Side-chain replacements in a minibinder against PBDC1

The starting design was a 70-residue minibinder that rested its second and third helices against Protein PBDC1 from Caerostris. The second helix lay mainly on the target's strands, while the third reached from those strands across a helical surface.

Target sequence: MEIHYNLITSIPPQQLKLTPHDDRIYEAFVDQFPNFKLDKLETESLKSEESKQKWRKFCEEFLSIVDDATFGTLLRIDSSKEYSEENTILVLRLQFLAIEIARNRHGLNDGLLKNLDT

Starting design: QKSRKEKKKMAFKAFLRKFKAIMKELGKKGKKSYRDYYREFNKLGPEIAKEYDLTKEEKRQLLLDVLMEL

In silico complex, binder last:
């Protein structure tokens, strides 16, 4: 989403809070997806039958907690690149939150800061 | 008179059918960006929920089911 991207290019991503529930979402995500490849998404991580079952279980846990959990939203495939037609996939907002919170905390969005002085 | 289970199943099939038709039409116009797809996905959810008289909870489950199918 453009609003999120503008934030991660302007503020250190590890300081960003995306929801009141970031810690719960992150803890559930790393517990249920311990080997998830965050830097560049693989199709199997979202589309295989095993992954779909895991994502369904994960998302169902948060449906009543996160109001917009099932809105469609756009997620960058490669975290080192900006939004583009080739670098975007439609996911549920809860999937977006889980992956982007983890990306922020793991430093994978750090290289997008536009205003960082070296 | 249709049960809640049948209404949810019909809503699921209707969403998939309509969304796939929308994606095909966008492709004909050269509009294959996920930005266009997410706009149409988010428009269609409320429309289907209203058409099939779904509760908020049923709509959320529908959208989860649909996206996992896509």
């Amino acid at each position: 989403m453009e609003i999120h991207y503008n934030l991660i290019t302007s503020i250190p991503p590890q300081q960003l809070k995306l929801t009141p529930h970031d810690d719960r979402i992150y803890e559930a995500f790393v517990d249920q997806f311990p080997n998830f490849k965050l830097d560049k998404l693989e199709t199997e991580s979202l589309k295989s039958e095993e992954s779909k079952q895991k994502w369904r279980k994960f998302c169902e846990e948060f449906l009543s907690i996160v109001d917009d959990a099932t809105f469609g939203t756009l997620l960058r495939i490669d975290s080192s690149k900006e939004y583009s037609e080739e670098n975007t996939i439609l996911v549920l907002r809860l999937q977006f939150l889980a992956i982007e919170i983890a990306r922020n905390r793991h430093g994978l969005n750090d290289g997008l800061l536009k205003n960082l002085d070296t | 008179q249709k049960s809640r289970k049948e209404k949810k199943k019909m809503a699921f099939k209707a969403f998939l059918r309509k969304f796939k038709a929308i994606m095909k039409e966008l492709g004909k116009k050269g509009k294959k960006s996920y930005r266009d797809y997410y706009r149409e996905f988010n428009k269609l959810g409320p429309e289907i929920a209203k058409e099939y008289d779904l509760t908020k909870e049923e709509k959320r489950q529908l959208l989860l089911d649909v996206l996992m199918e896509l």

All structures and effects on binding described here were computed, and none was measured. Each round was compared with the baseline, the best design up to that point.

Round 1 made the replacement Y34F in the second helix, where Tyr34 touched target Thr88, Ile89 and Leu90. The variant underperformed in silico and could not be placed reliably on the target. Since only a hydroxyl was removed, this site may prefer a polar tip.

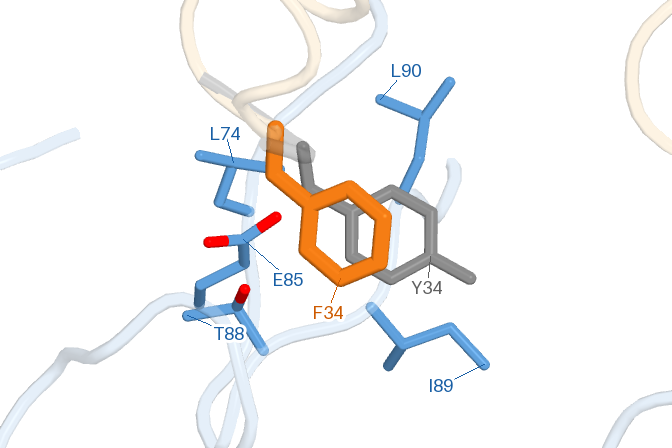
Y34F near target Thr88, Ile89 and Leu90, with the old side chain gray, the new one orange and target residues blue. Throughout, dashed lines are the polar contacts of just the one model drawn; a bond that most other predictions lack is treated as absent in the text.

In round 2, L64R replaced a third-helix leucine lying against target Arg56, Cys59, Glu60 and Leu92. It was expected to reduce affinity. No dependable pose emerged, perhaps because a positive charge suited neither the nonpolar contacts nor the neighboring target arginine.

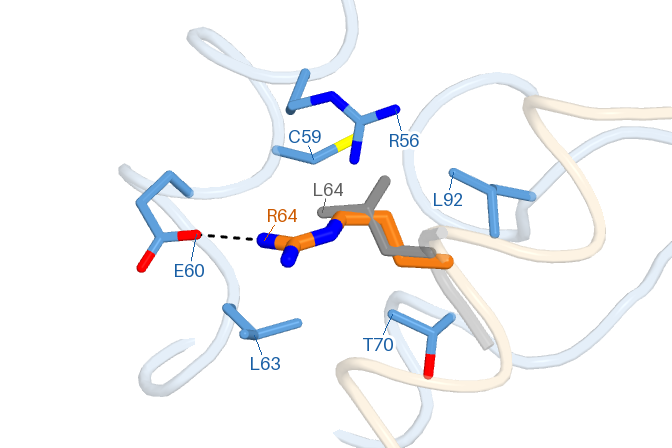
L64R among target Arg56, Cys59, Glu60 and Leu92.

Round 3 tested K32Y at a loop lysine with no steady target contact. This design underperformed in silico. Its placement became uncertain, which the contacts did not explain.

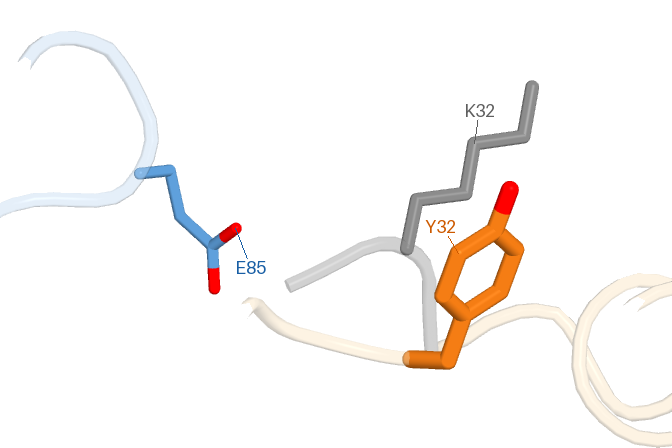
K32Y beside target Glu85.

Round 4 introduced M68Y in the third helix, where Met68 touched target Lys52 and Trp55 and hydrogen-bonded to that lysine through its backbone. Reduced affinity was expected, and the pose was unresolved. A rigid ring may have fitted less well than flexible methionine.

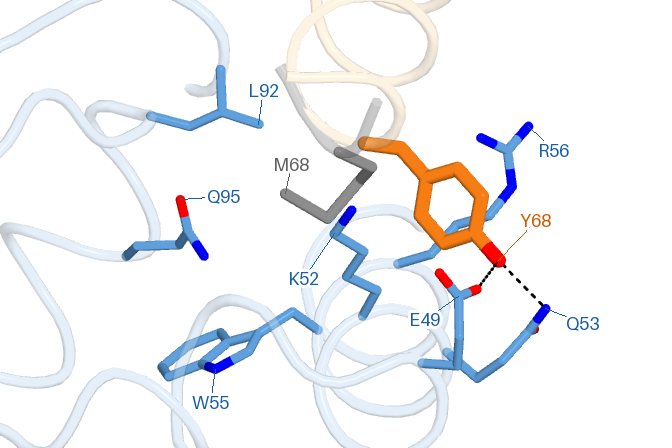
M68Y with target Lys52, Trp55 and Arg56.

In round 5, R60K changed a third-helix arginine that lay against target Leu63 and hydrogen-bonded to its backbone. The variant outperformed in silico and became the baseline. Lys60 kept both interactions and also touched target Asp67, which gained a salt bridge with binder Lys56. The smaller cationic group may have let both lysines settle around this acid.

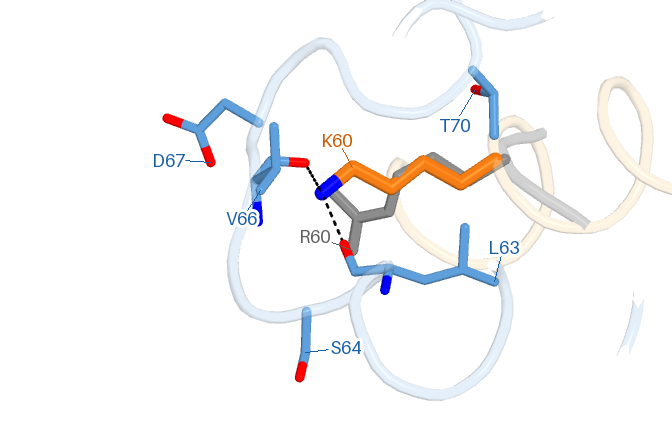
R60K near target Leu63, Val66 and Asp67.

Round 6 combined N42S and L67A. In the second helix, Asn42 had hydrogen-bonded to the backbone of target Gly72; in the third, Leu67 had covered target Leu90, Val91 and Leu92. The pair was expected to reduce affinity greatly and gave no reliable pose. Both shorter side chains could have lost contacts, but their effects were not separated.

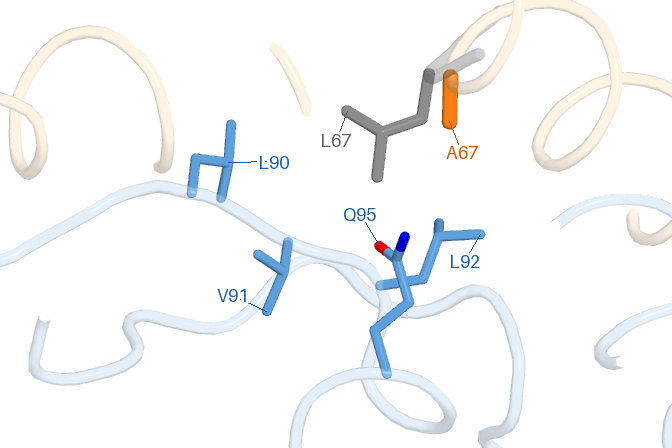
L67A facing target Leu90, Val91 and Leu92.

Round 7 made F41T at a second-helix phenylalanine resting on target Gly72 and Leu90. It underperformed by a wide margin in silico, with no settled binding mode. Small, polar threonine probably could not cover the surface left open by the glycine.

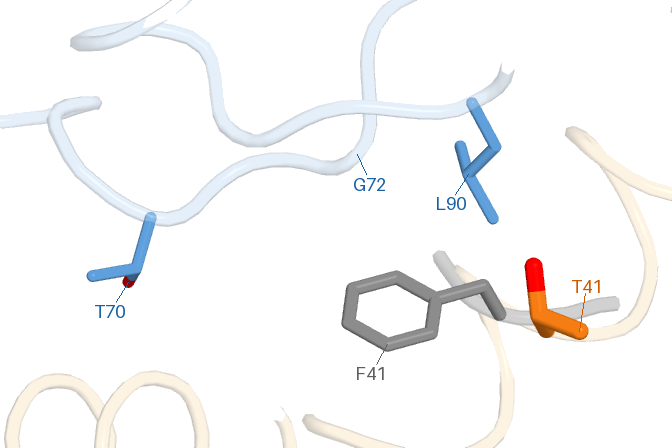
F41T laid onto the earlier design's pose, with target Thr70, Gly72 and Leu90.

In round 8, L70Y altered the binder's terminal leucine, which only grazed target Lys47 and Lys52. A large reduction in affinity was expected. Tyr70 brushed target Lys47 alone, and binder Lys60 lost its packing against target Leu63, although these small changes hardly explained so large an effect.

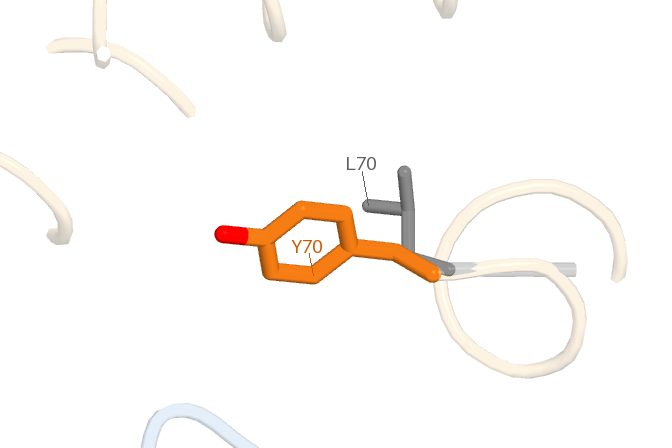
L70Y, with no target residue close enough to be drawn.

Round 9 tested Y34E at the tyrosine contacting target Thr88, Ile89 and Leu90. The replacement was expected to enhance affinity greatly and joined R60K in the baseline. Glu34 still touched target Thr88 and Ile89 and now hydrogen-bonded to the backbone of target Leu90. As with Y34F, the result suggested that polarity mattered more here than a ring. The gain came despite binder Asp65 now lying near the like-charged target Glu60.

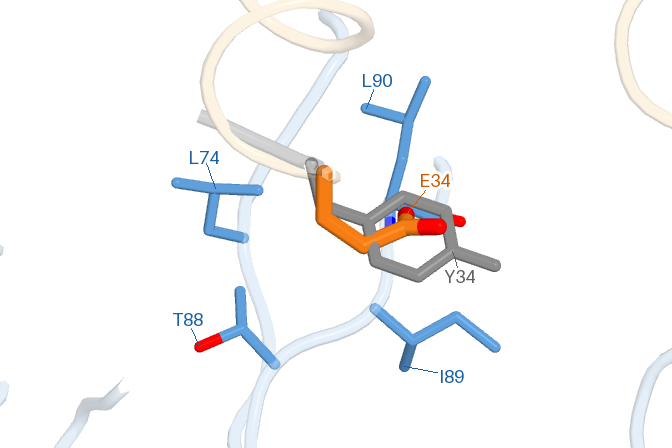
Y34E against target Thr88, Ile89 and Leu90.

In round 10, S33T replaced a loop serine that, in this baseline, hydrogen-bonded to target Glu85. The variant underperformed in silico. Thr33 touched the glutamate without that bond, possibly because its methyl group turned the hydroxyl away.

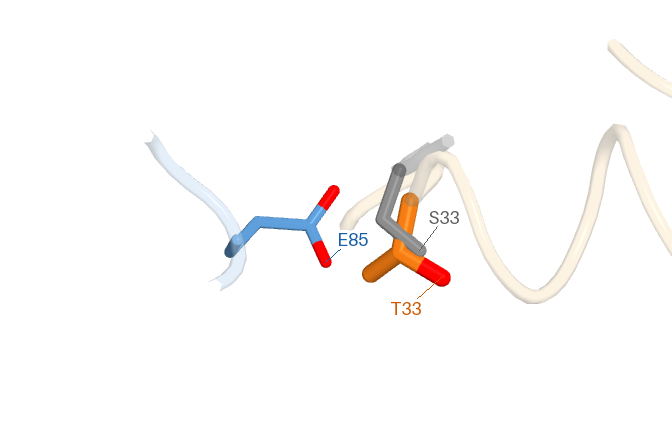
S33T beside target Glu85.

Round 11 shortened the binder leucine covering target Leu90, Val91 and Leu92 with L67V. Expected affinity was essentially unchanged, and leucine was retained. Val67 reached only target Leu92, suggesting that partial coverage of this patch was tolerable.

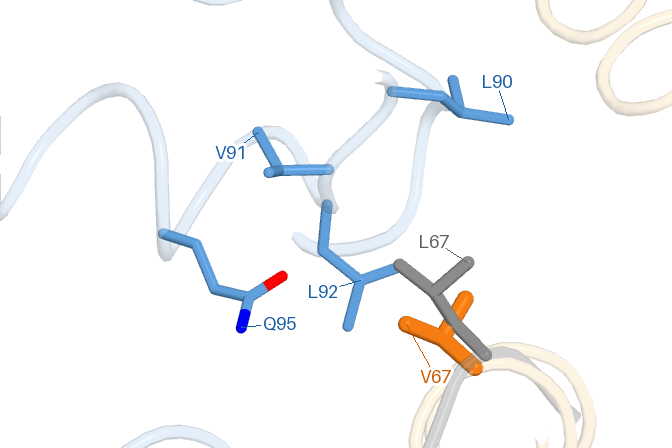
L67V facing target Leu90, Val91 and Leu92.

In round 12, F41G removed the ring that lay on target Gly72 and Leu90. Affinity was expected to fall sharply, and no trustworthy pose was found. As with threonine, lost nonpolar packing was the likely cause, and glycine may also have loosened the helix.

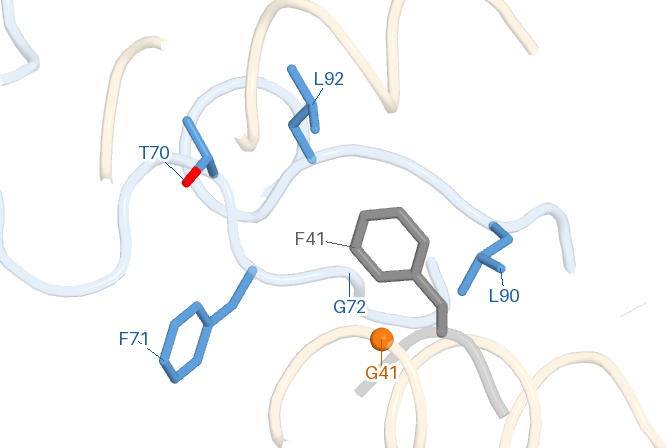
F41G near target Gly72, Leu90 and Leu92.

Round 13 paired K20R, at a first-helix lysine without steady target contact, with L67M, at the leucine on target Leu90, Val91 and Leu92. Together they outperformed the baseline in silico, and both were carried forward. Arg20 formed no lasting contact, Met67 kept all three, and binder Phe41 additionally reached target Leu92. Flexible methionine may have eased packing, but neither replacement was tested alone.

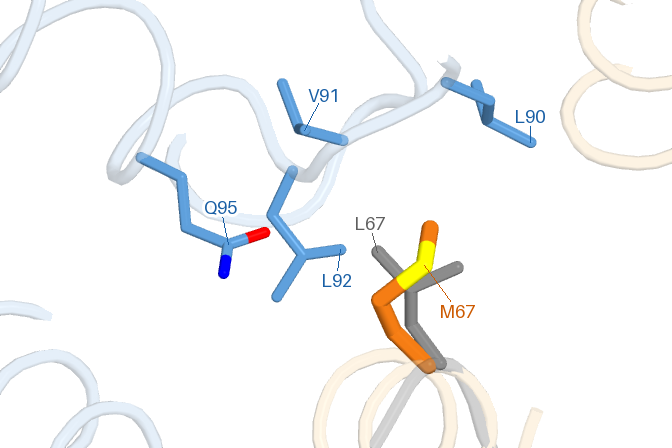
L67M with target Leu90, Val91 and Leu92.

Round 14 applied Y37L to a second-helix tyrosine that only skimmed target Leu90. The variant performed comparably in silico and was not adopted. Leu37 remained just as peripheral, which probably explained the tolerance, although binder Leu64 gained a contact with target Leu63.

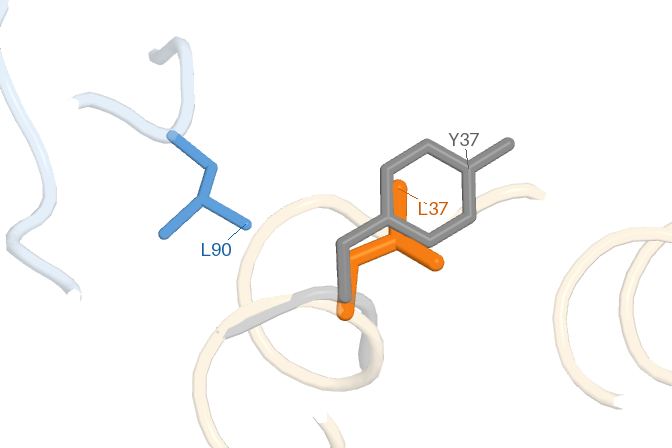
Y37L near target Leu90.

Round 15 repeated S33T, with Ser33 now touching target Glu85 without a hydrogen bond. Little change in affinity was expected, and serine stayed. Thr33 made only a glancing contact with the glutamate. Unlike in round 10, there was no bond to lose, which may account for the difference.

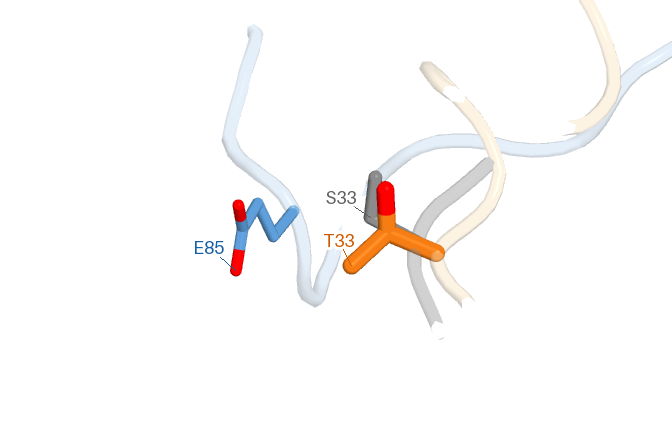
S33T next to target Glu85.

In round 16, M67Y replaced the methionine spanning target Leu90, Val91 and Leu92. It roughly matched the baseline in silico, so methionine remained. Tyr67 kept those contacts and hydrogen-bonded to the backbone of target Leu90, while binder Leu64 lost contact with target Leu92. The gain and loss may have cancelled.

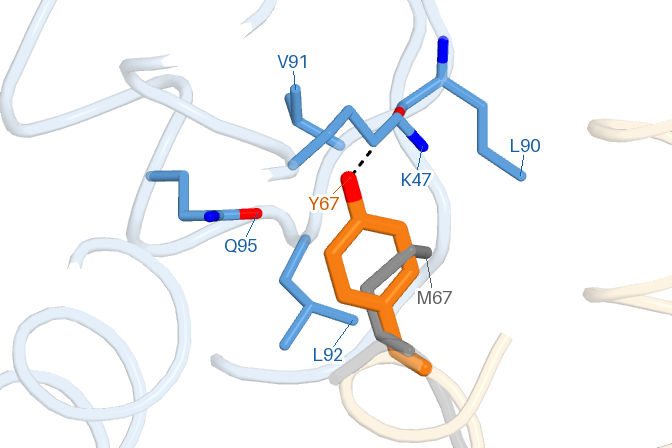
M67Y among target Lys47, Leu90, Val91 and Leu92.

Round 17 returned to L70Y, with the terminal leucine still brushing target Lys47 and Lys52. The design underperformed in silico. Tyr70 retained both faint contacts, leaving the penalty unexplained.

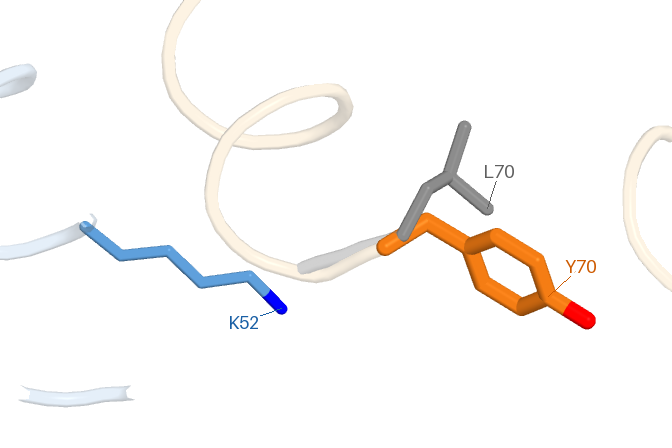
L70Y near target Lys52.

Round 18 made F19Y at a first-helix phenylalanine with no persistent target contact. Affinity was expected to stay about the same, and the baseline was kept. Tyr19 just reached target Leu90, apparently too lightly to matter.

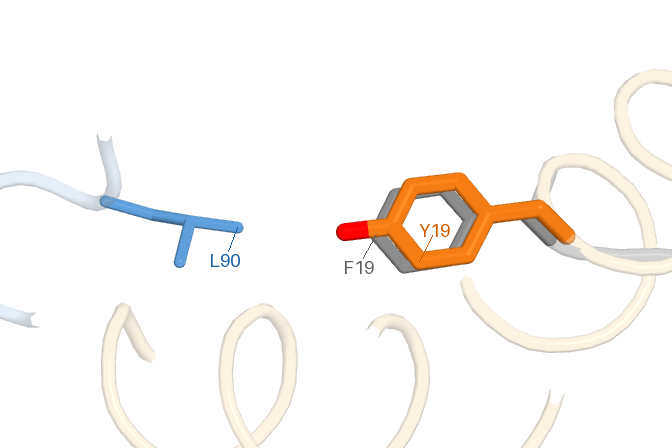
F19Y near target Leu90.

The best design overall was the one from round 13, carrying K20R, Y34E, R60K and L67M. It far outperformed the starting design in silico, and its interface was predicted with confidence.

Final design: QKSRKEKKKMAFKAFLRKFRAIMKELGKKGKKSERDYYREFNKLGPEIAKEYDLTKEEKKQLLLDVMMEL

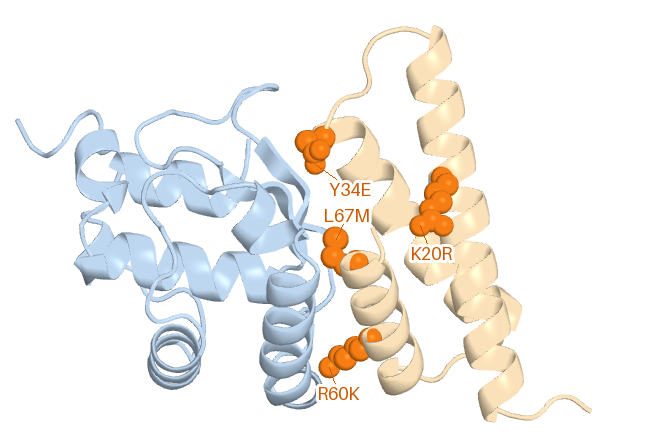
The final complex, with the target pale blue, the binder pale orange and the side chains that differ from the start as orange spheres.

Taken together, the predictions favored a binder with a nonpolar center and polar edges. At the center, they favored Phe41 over target Gly72, Leu90 and Leu92, Leu64 against target Cys59 and Leu92, and flexible Met68 against target Lys52 and Trp55. Binder position 67 was more permissive: valine matched leucine and tyrosine matched methionine, and all four reached target Leu92.

At the edges, the predictions favored Glu34 hydrogen-bonding to the backbone of target Leu90, serine at binder position 33 beside target Glu85, and binder Lys56 and Lys60 around target Asp67. The best design also kept hydrogen bonds from Asn42 to target Gly72 and from Gln61 to target Glu60, and a salt bridge from Asp65 to target Arg56, although none was tested in isolation. On the binder, the predictions argued against shrinking Phe41, shortening positions 42 and 67 together, and placing phenylalanine at 34, arginine at 64, or tyrosine at 32, 68 or 70.